# Substitutions in a minibinder against a Staphylococcus aureus pyruvate carboxyltransferase domain protein

The target is a pyruvate carboxyltransferase domain-containing protein from Staphylococcus aureus.

Target sequence: MIRIQDNTIRDGMQQSNVRKSLIIKKEVLKQINKLNINSVEVGMCTTIEDEFNIHQFRDILSPEKELVVLTRLNEKEIKKIVKLKIHNLVVKIQ

Starting binder sequence: SESVVTVTLPDGRSWTFPGRLSDGDLSFPMTEEVKAFLRAAAMEEEGLSEAEAARIVELLAELQELGVTPVLRDVTVTIGDEVYVNEPAQ

All structures and binding outcomes here are computed rather than measured, so experiments could tell a different story.

Step 1. The starting design, our first reference, receives Asp25Glu and Leu72Phe. Binder Asp25 only grazes target Val90, while Leu72, in strand 4, rests against target Val91 and Ile93. What follows for predicted binding is a large impairment. The model cannot place the variant reliably. An aromatic ring may crowd the space that leucine fills, but the two substitutions cannot be judged separately.

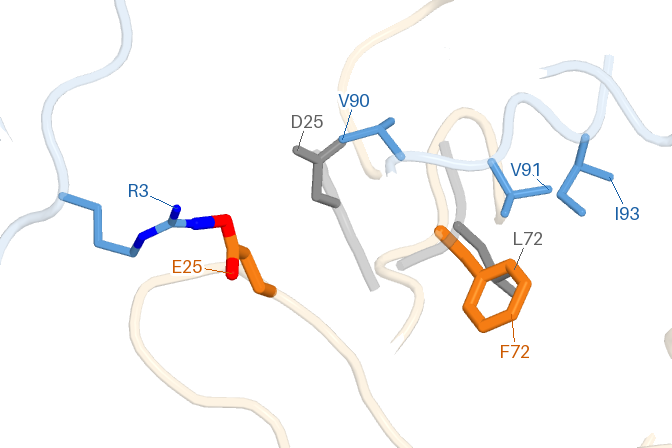
Leu72Phe and Asp25Glu with target Arg3, Val90, Val91 and Ile93; old side chains are gray, new ones orange and target residues blue. The close-ups each come from a single predicted structure, whose polar contacts are dashed; the text goes by what most predictions agree on, which may be fewer bonds.

Step 2. Gln90Asn shortens a binder loop residue that has no lasting contact with the target. The predicted binding call is essentially no change. Asparagine finds no steady partner either, which probably explains the indifference, although binder Pro10 loses its contact with target Gln94. The reference stays.

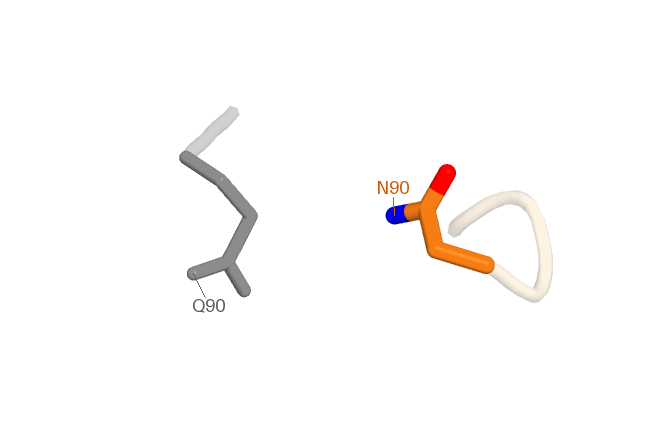
Gln90Asn, with the old binder laid onto the new pose and no target residue near enough to draw.

Step 3. Leu48Met comes with Arg73Phe. The binder's loop residue Leu48 brushes target Leu73. Binder Arg73, in strand 4, forms a salt bridge with target Glu41, leans on Val90 and makes backbone hydrogen bonds to Val91 and Ile93, though it also sits near the like charge of Arg10. Benchmarked against the reference, the variant ranks far lower for predicted binding. No dependable pose emerges. Phenylalanine cannot form the salt bridge, a plausible cause, but Leu48Met may contribute.

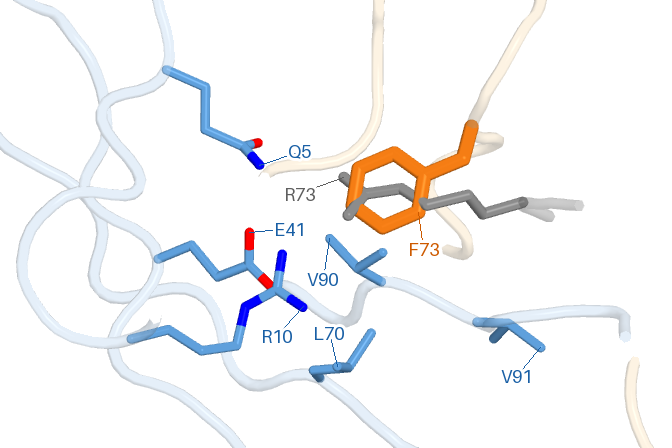
Arg73Phe with target Gln5, Arg10, Glu41, Leu70, Val90 and Val91.

Step 4. Arg73Ile alone replaces the same binder arginine, the partner of target Glu41. The modelled result is a severe impairment of binding. Again the placement is uncertain. Isoleucine suits a strand and removes any repulsion from target Arg10, so the result suggests that reaching Glu41 with a positive charge matters more than either advantage.

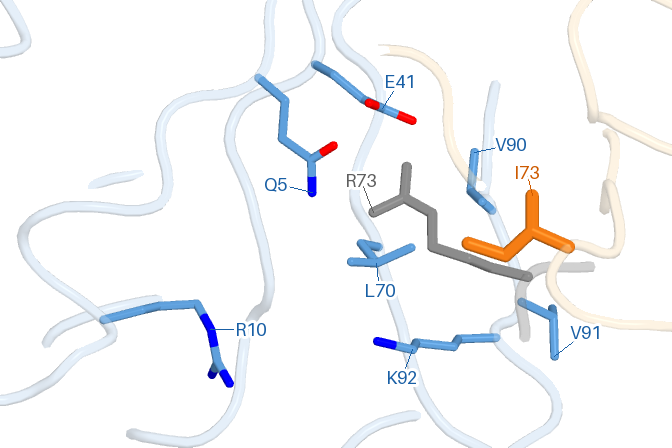
Arg73Ile with target Gln5, Arg10, Glu41, Leu70, Val90, Val91 and Lys92.

Step 5. Leu9Phe and Asp25Ser alter binder strand residues that lightly touch target Ile93 and Val90, respectively. The predicted binding call is a heavy loss. The complex has no trustworthy arrangement, and such faint contacts do not explain why. Either substitution might disturb the binder's own fold.

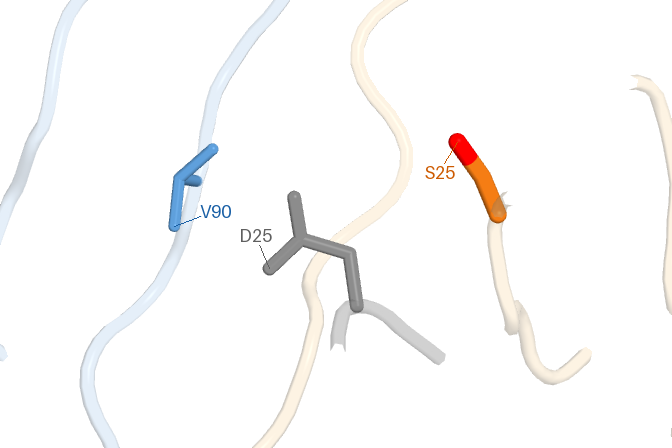
Asp25Ser beside target Val90, with the variant laid onto the earlier design's pose.

Step 6. Ala41Glu and Ala42Tyr enlarge neighbours in binder helix 1, where Ala41 sits against target Ile93 and Ala42 against target Leu73. Next to the reference, this variant ranks much lower for predicted binding. The model settles on no convincing complex. Alanines let a helix approach a hydrophobic surface closely, so a buried charge, a bulky ring or both could be the trouble.

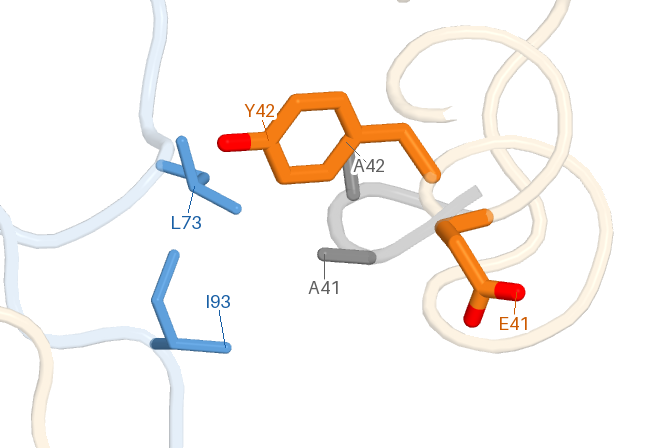
Ala42Tyr and Ala41Glu with target Leu73 and Ile93, the variant laid onto the earlier design's pose.

Step 7. The binder is changed by Glu46Leu and Thr69Leu. Glu46, in helix 1, lies against target Leu73, and Thr69, in strand 4, hydrogen-bonds to target His87 backbone to backbone. Predicted binding is badly impaired, with no reliable pose to inspect. Leucine could make the same backbone bond, but it favors strands less than threonine does. Losing the glutamate's charge is another possible cause.

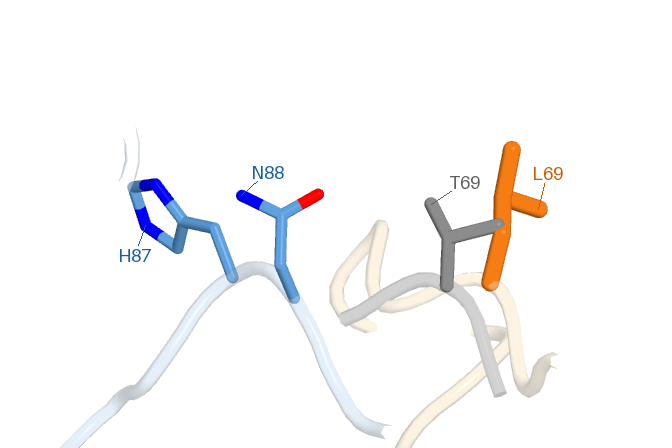
Thr69Leu with target His87 and Asn88.

Step 8. Leu72Trp, on its own, replaces the binder leucine that contacts target Val91 and Ile93. The computed binding call is a large loss. The variant cannot be positioned with confidence. Since the phenylalanine variant in step 1 fares similarly, I infer that this site has room for an aliphatic side chain but little for an aromatic one.

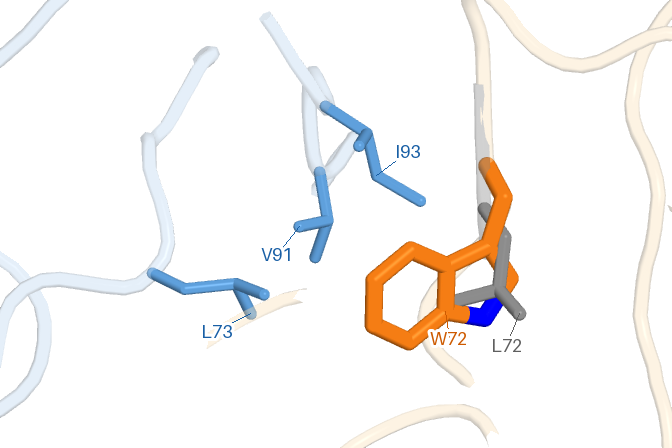
Leu72Trp with target Leu73, Val91 and Ile93.

Step 9. Val68Phe enlarges a binder loop residue that skims target Ile86, His87, Asn88 and Leu89. Against the reference, it ranks far lower for predicted binding. No credible pose results. Position 68 leads into the binder strand that pairs with the target, and a ring here may hold the backbones apart.

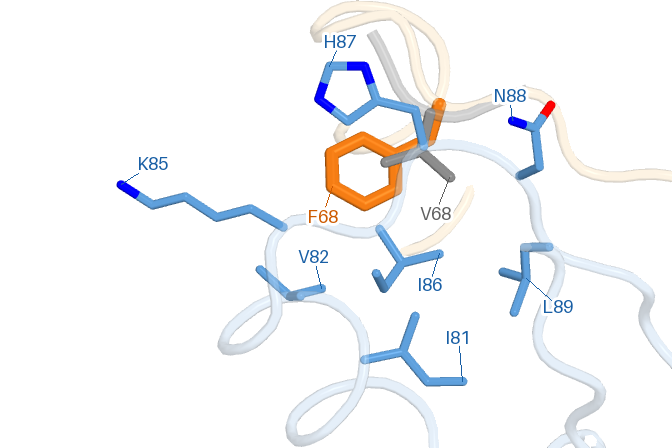
Val68Phe with target Ile81, Val82, Lys85, Ile86, His87, Asn88 and Leu89.

Step 10. Leu60Met alters a residue in binder helix 2 that presses on target Ile78. What follows is a large impairment of predicted binding. Methionine contacts target Val91 instead, and binder Ile56 picks up Ile78. Meanwhile, the backbone bond from binder Thr69 to target His87 disappears, as does binder Pro10's contact with Gln94. The longer side chain may shift the binder enough to loosen the strand pairing.

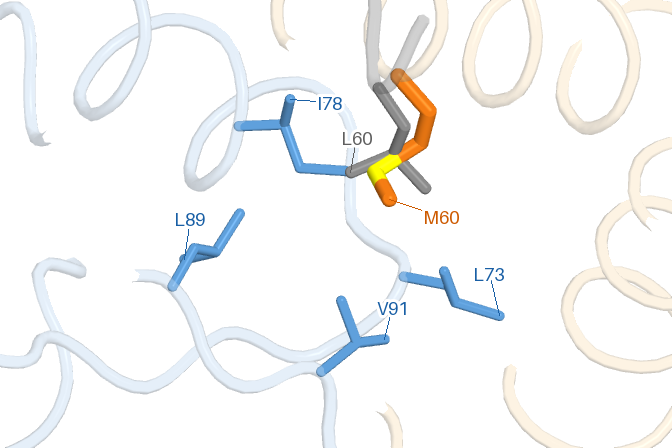
Leu60Met with target Leu73, Ile78, Leu89 and Val91.

Step 11. Gly67Asn is combined with Arg73Asn. Binder Gly67 is a loop residue just touching target His87, and Arg73 supplies the salt bridge to target Glu41. The predicted binding call is a steep loss, and the pose is unresolved. Asparagine is polar but short and neutral, so this fits a need for arginine's reach and charge. Giving up glycine's flexibility could also hurt.

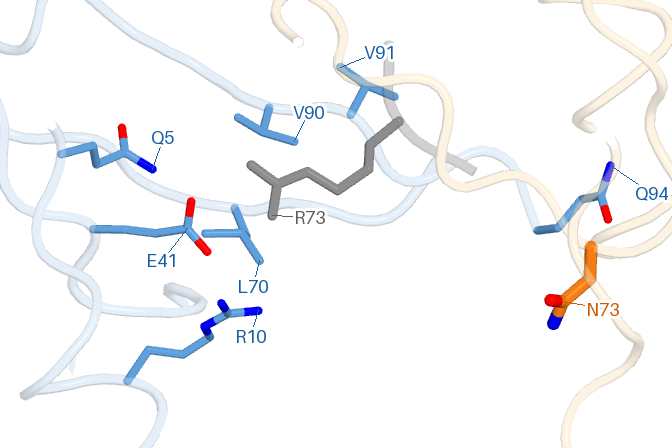
Arg73Asn with target Gln5, Arg10, Glu41, Leu70, Val90, Val91 and Gln94, the variant laid onto the earlier design's pose.

Step 12. Asp74Met replaces a binder loop residue in light contact with target Lys92, Ile93 and Gln94. The variant ranks well below the reference, a large drop in predicted binding. Methionine does settle against Ile93, so an added hydrophobic contact is no guarantee of improvement. A negative charge near Lys92 is probably worth more.

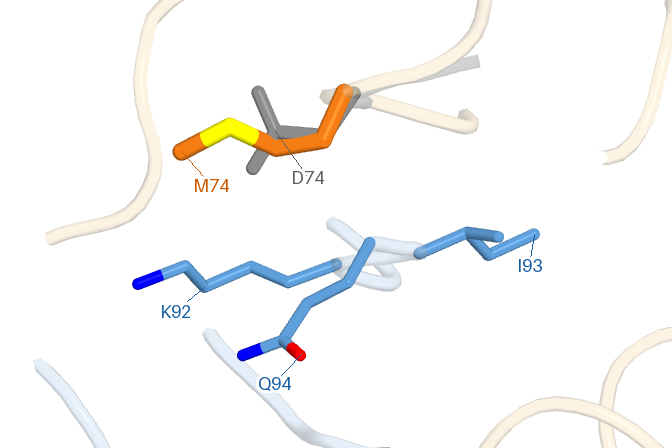
Asp74Met with target Lys92, Ile93 and Gln94.

Step 13. The binder is changed by Ile56Val and Ala89Asn. Ile56, in helix 2, lies against target Leu73, Asn74 and Glu75, while Ala89, in a loop, has no persistent target contact. Predicted binding is enhanced. Valine keeps the same partners, and Asn89 just reaches target Lys92. The smaller valine may seat the helix more comfortably, but the contacts change little and neither substitution can take sole credit. Both carry forward in the new reference.

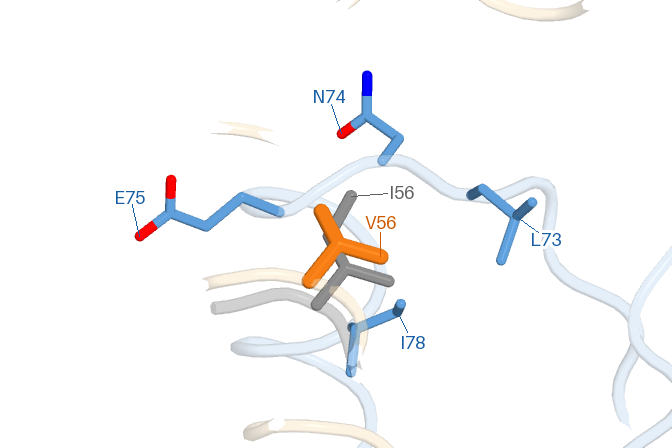
Ile56Val with target Leu73, Asn74, Glu75 and Ile78.

Step 14. Thr69Arg and Asp74Lys add positive charge to the binder. In the current reference, Thr69 makes backbone bonds to target His87 and Leu89, and Asp74 grazes Lys92, Ile93 and Gln94. The predicted binding call is a major loss. No pose is dependable. Lysine could be repelled by target Lys92, consistent with the preference for an acid suggested by step 12, though replacing the strand-favoring threonine may matter too.

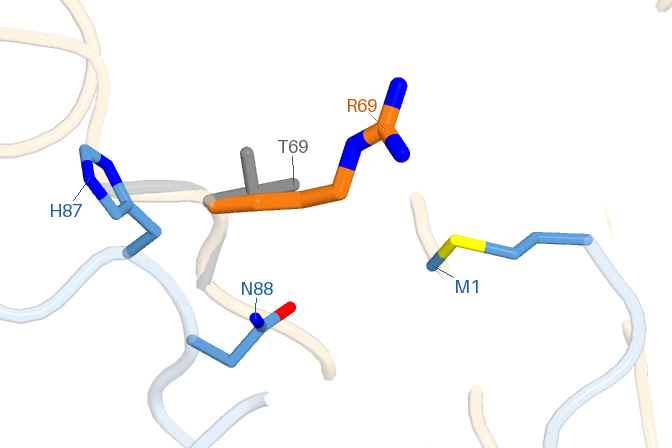
Thr69Arg with target Met1, His87 and Asn88.

Step 15. Glu62Thr and Gln90His alter marginal binder contacts: Glu62, in helix 2, brushes target Val82, and Gln90 now brushes target Arg10, Gln14 and Lys92. The variant ranks about level with the reference for predicted binding. Neither new residue holds a steady contact, and binder Leu59 and Leu63 lose touch with target Glu75 and Ile81, respectively. These contacts appear dispensable, and the reference is kept.

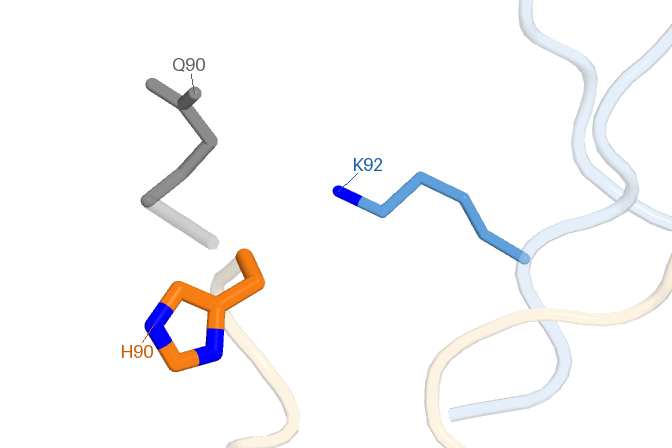
Gln90His near target Lys92, with the old binder laid onto the new pose.

Step 16. Pro70Ile replaces a proline in binder strand 4 that only skims target Leu89 and Val91. What follows for predicted binding is an enhancement. Ile70 rests properly against Leu89, and binder Leu60, Val68 and Thr69 gain contacts with target Val91, His87 and Asn88, respectively. The contacts of Leu59 with Glu75 and Leu63 with Ile81 drop away. Proline lacks a backbone NH and fits strands poorly, so isoleucine likely regularizes the strand while adding hydrophobic surface. This variant becomes the reference.

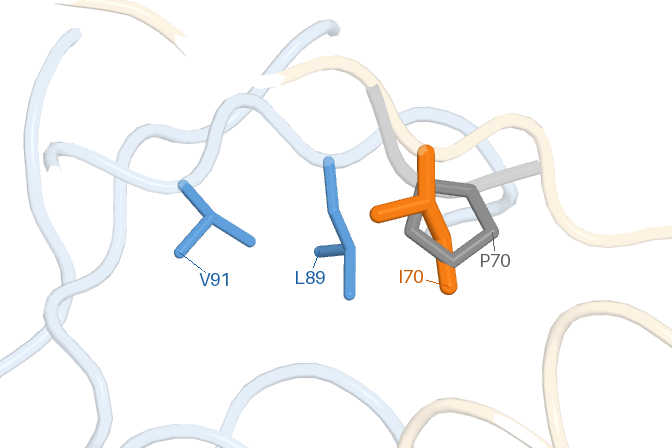
Pro70Ile with target Leu89 and Val91.

Step 17. Ala42Met and Val75Phe enlarge binder residues that sit against target Leu73 and Ile93, respectively. The predicted binding call is a large loss. Met42 still meets Leu73, but Phe75 hardly reaches Ile93. Binder Glu46 loses its packing and salt bridge with target Arg72, and binder Pro10 leaves Gln94. Extra bulk may push this part of the binder away, though the responsible substitution is not isolated.

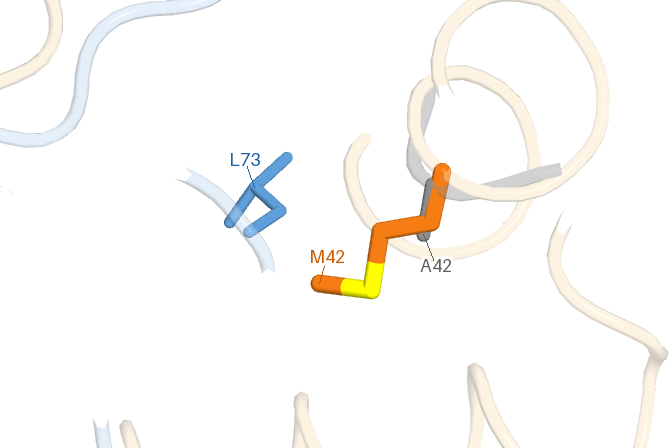
Ala42Met beside target Leu73, with the old binder laid onto the new pose.

The best design is the one from step 16, carrying Ile56Val, Pro70Ile and Ala89Asn. It ranks far above the start for predicted binding, and its interface is modelled with confidence.

Final binder sequence: SESVVTVTLPDGRSWTFPGRLSDGDLSFPMTEEVKAFLRAAAMEEEGLSEAEAARVVELLAELQELGVTIVLRDVTVTIGDEVYVNEPNQ

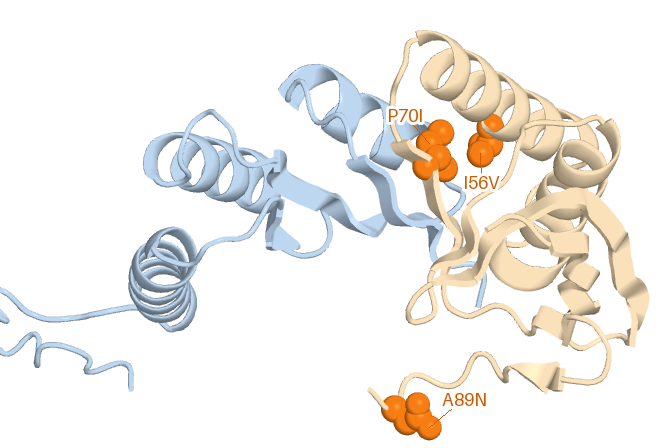
The whole final complex, with the target pale blue, the binder pale orange and side chains that differ from the start as orange spheres.

The predictions favor a binder that pairs a strand with the target's backbone. Binder Thr69, Val71 and Arg73 hydrogen-bond along target His87, Leu89, Val91 and Ile93, and Asp74 continues the pairing to Gln94. Position 70 does better with isoleucine than proline, and position 72 suits leucine. For charge, the predictions favor arginine at binder 73, facing target Glu41, and aspartate at 74, which bridges to target Lys92 in the final model. Binder Glu46 and Arg55 also pair with target Arg72 and Glu75, though neither is tested alone.

Around the strand, the favored side chains are compact and hydrophobic: binder Ala41, Ala42, Val56 and Val75 near target Leu73 and Ile93, and Leu59, Leu60 and Leu63 along target Ile78, Lys79 and Val82. The models argue against aromatic bulk at binder 68 and 72, methionine at 60, and removing the charge at 73 or 74. Enlarging 41, 42 or 75 also looks risky, though that evidence comes only from paired substitutions. Binder positions 62 and 90 tolerate the replacements tried, with no predicted benefit.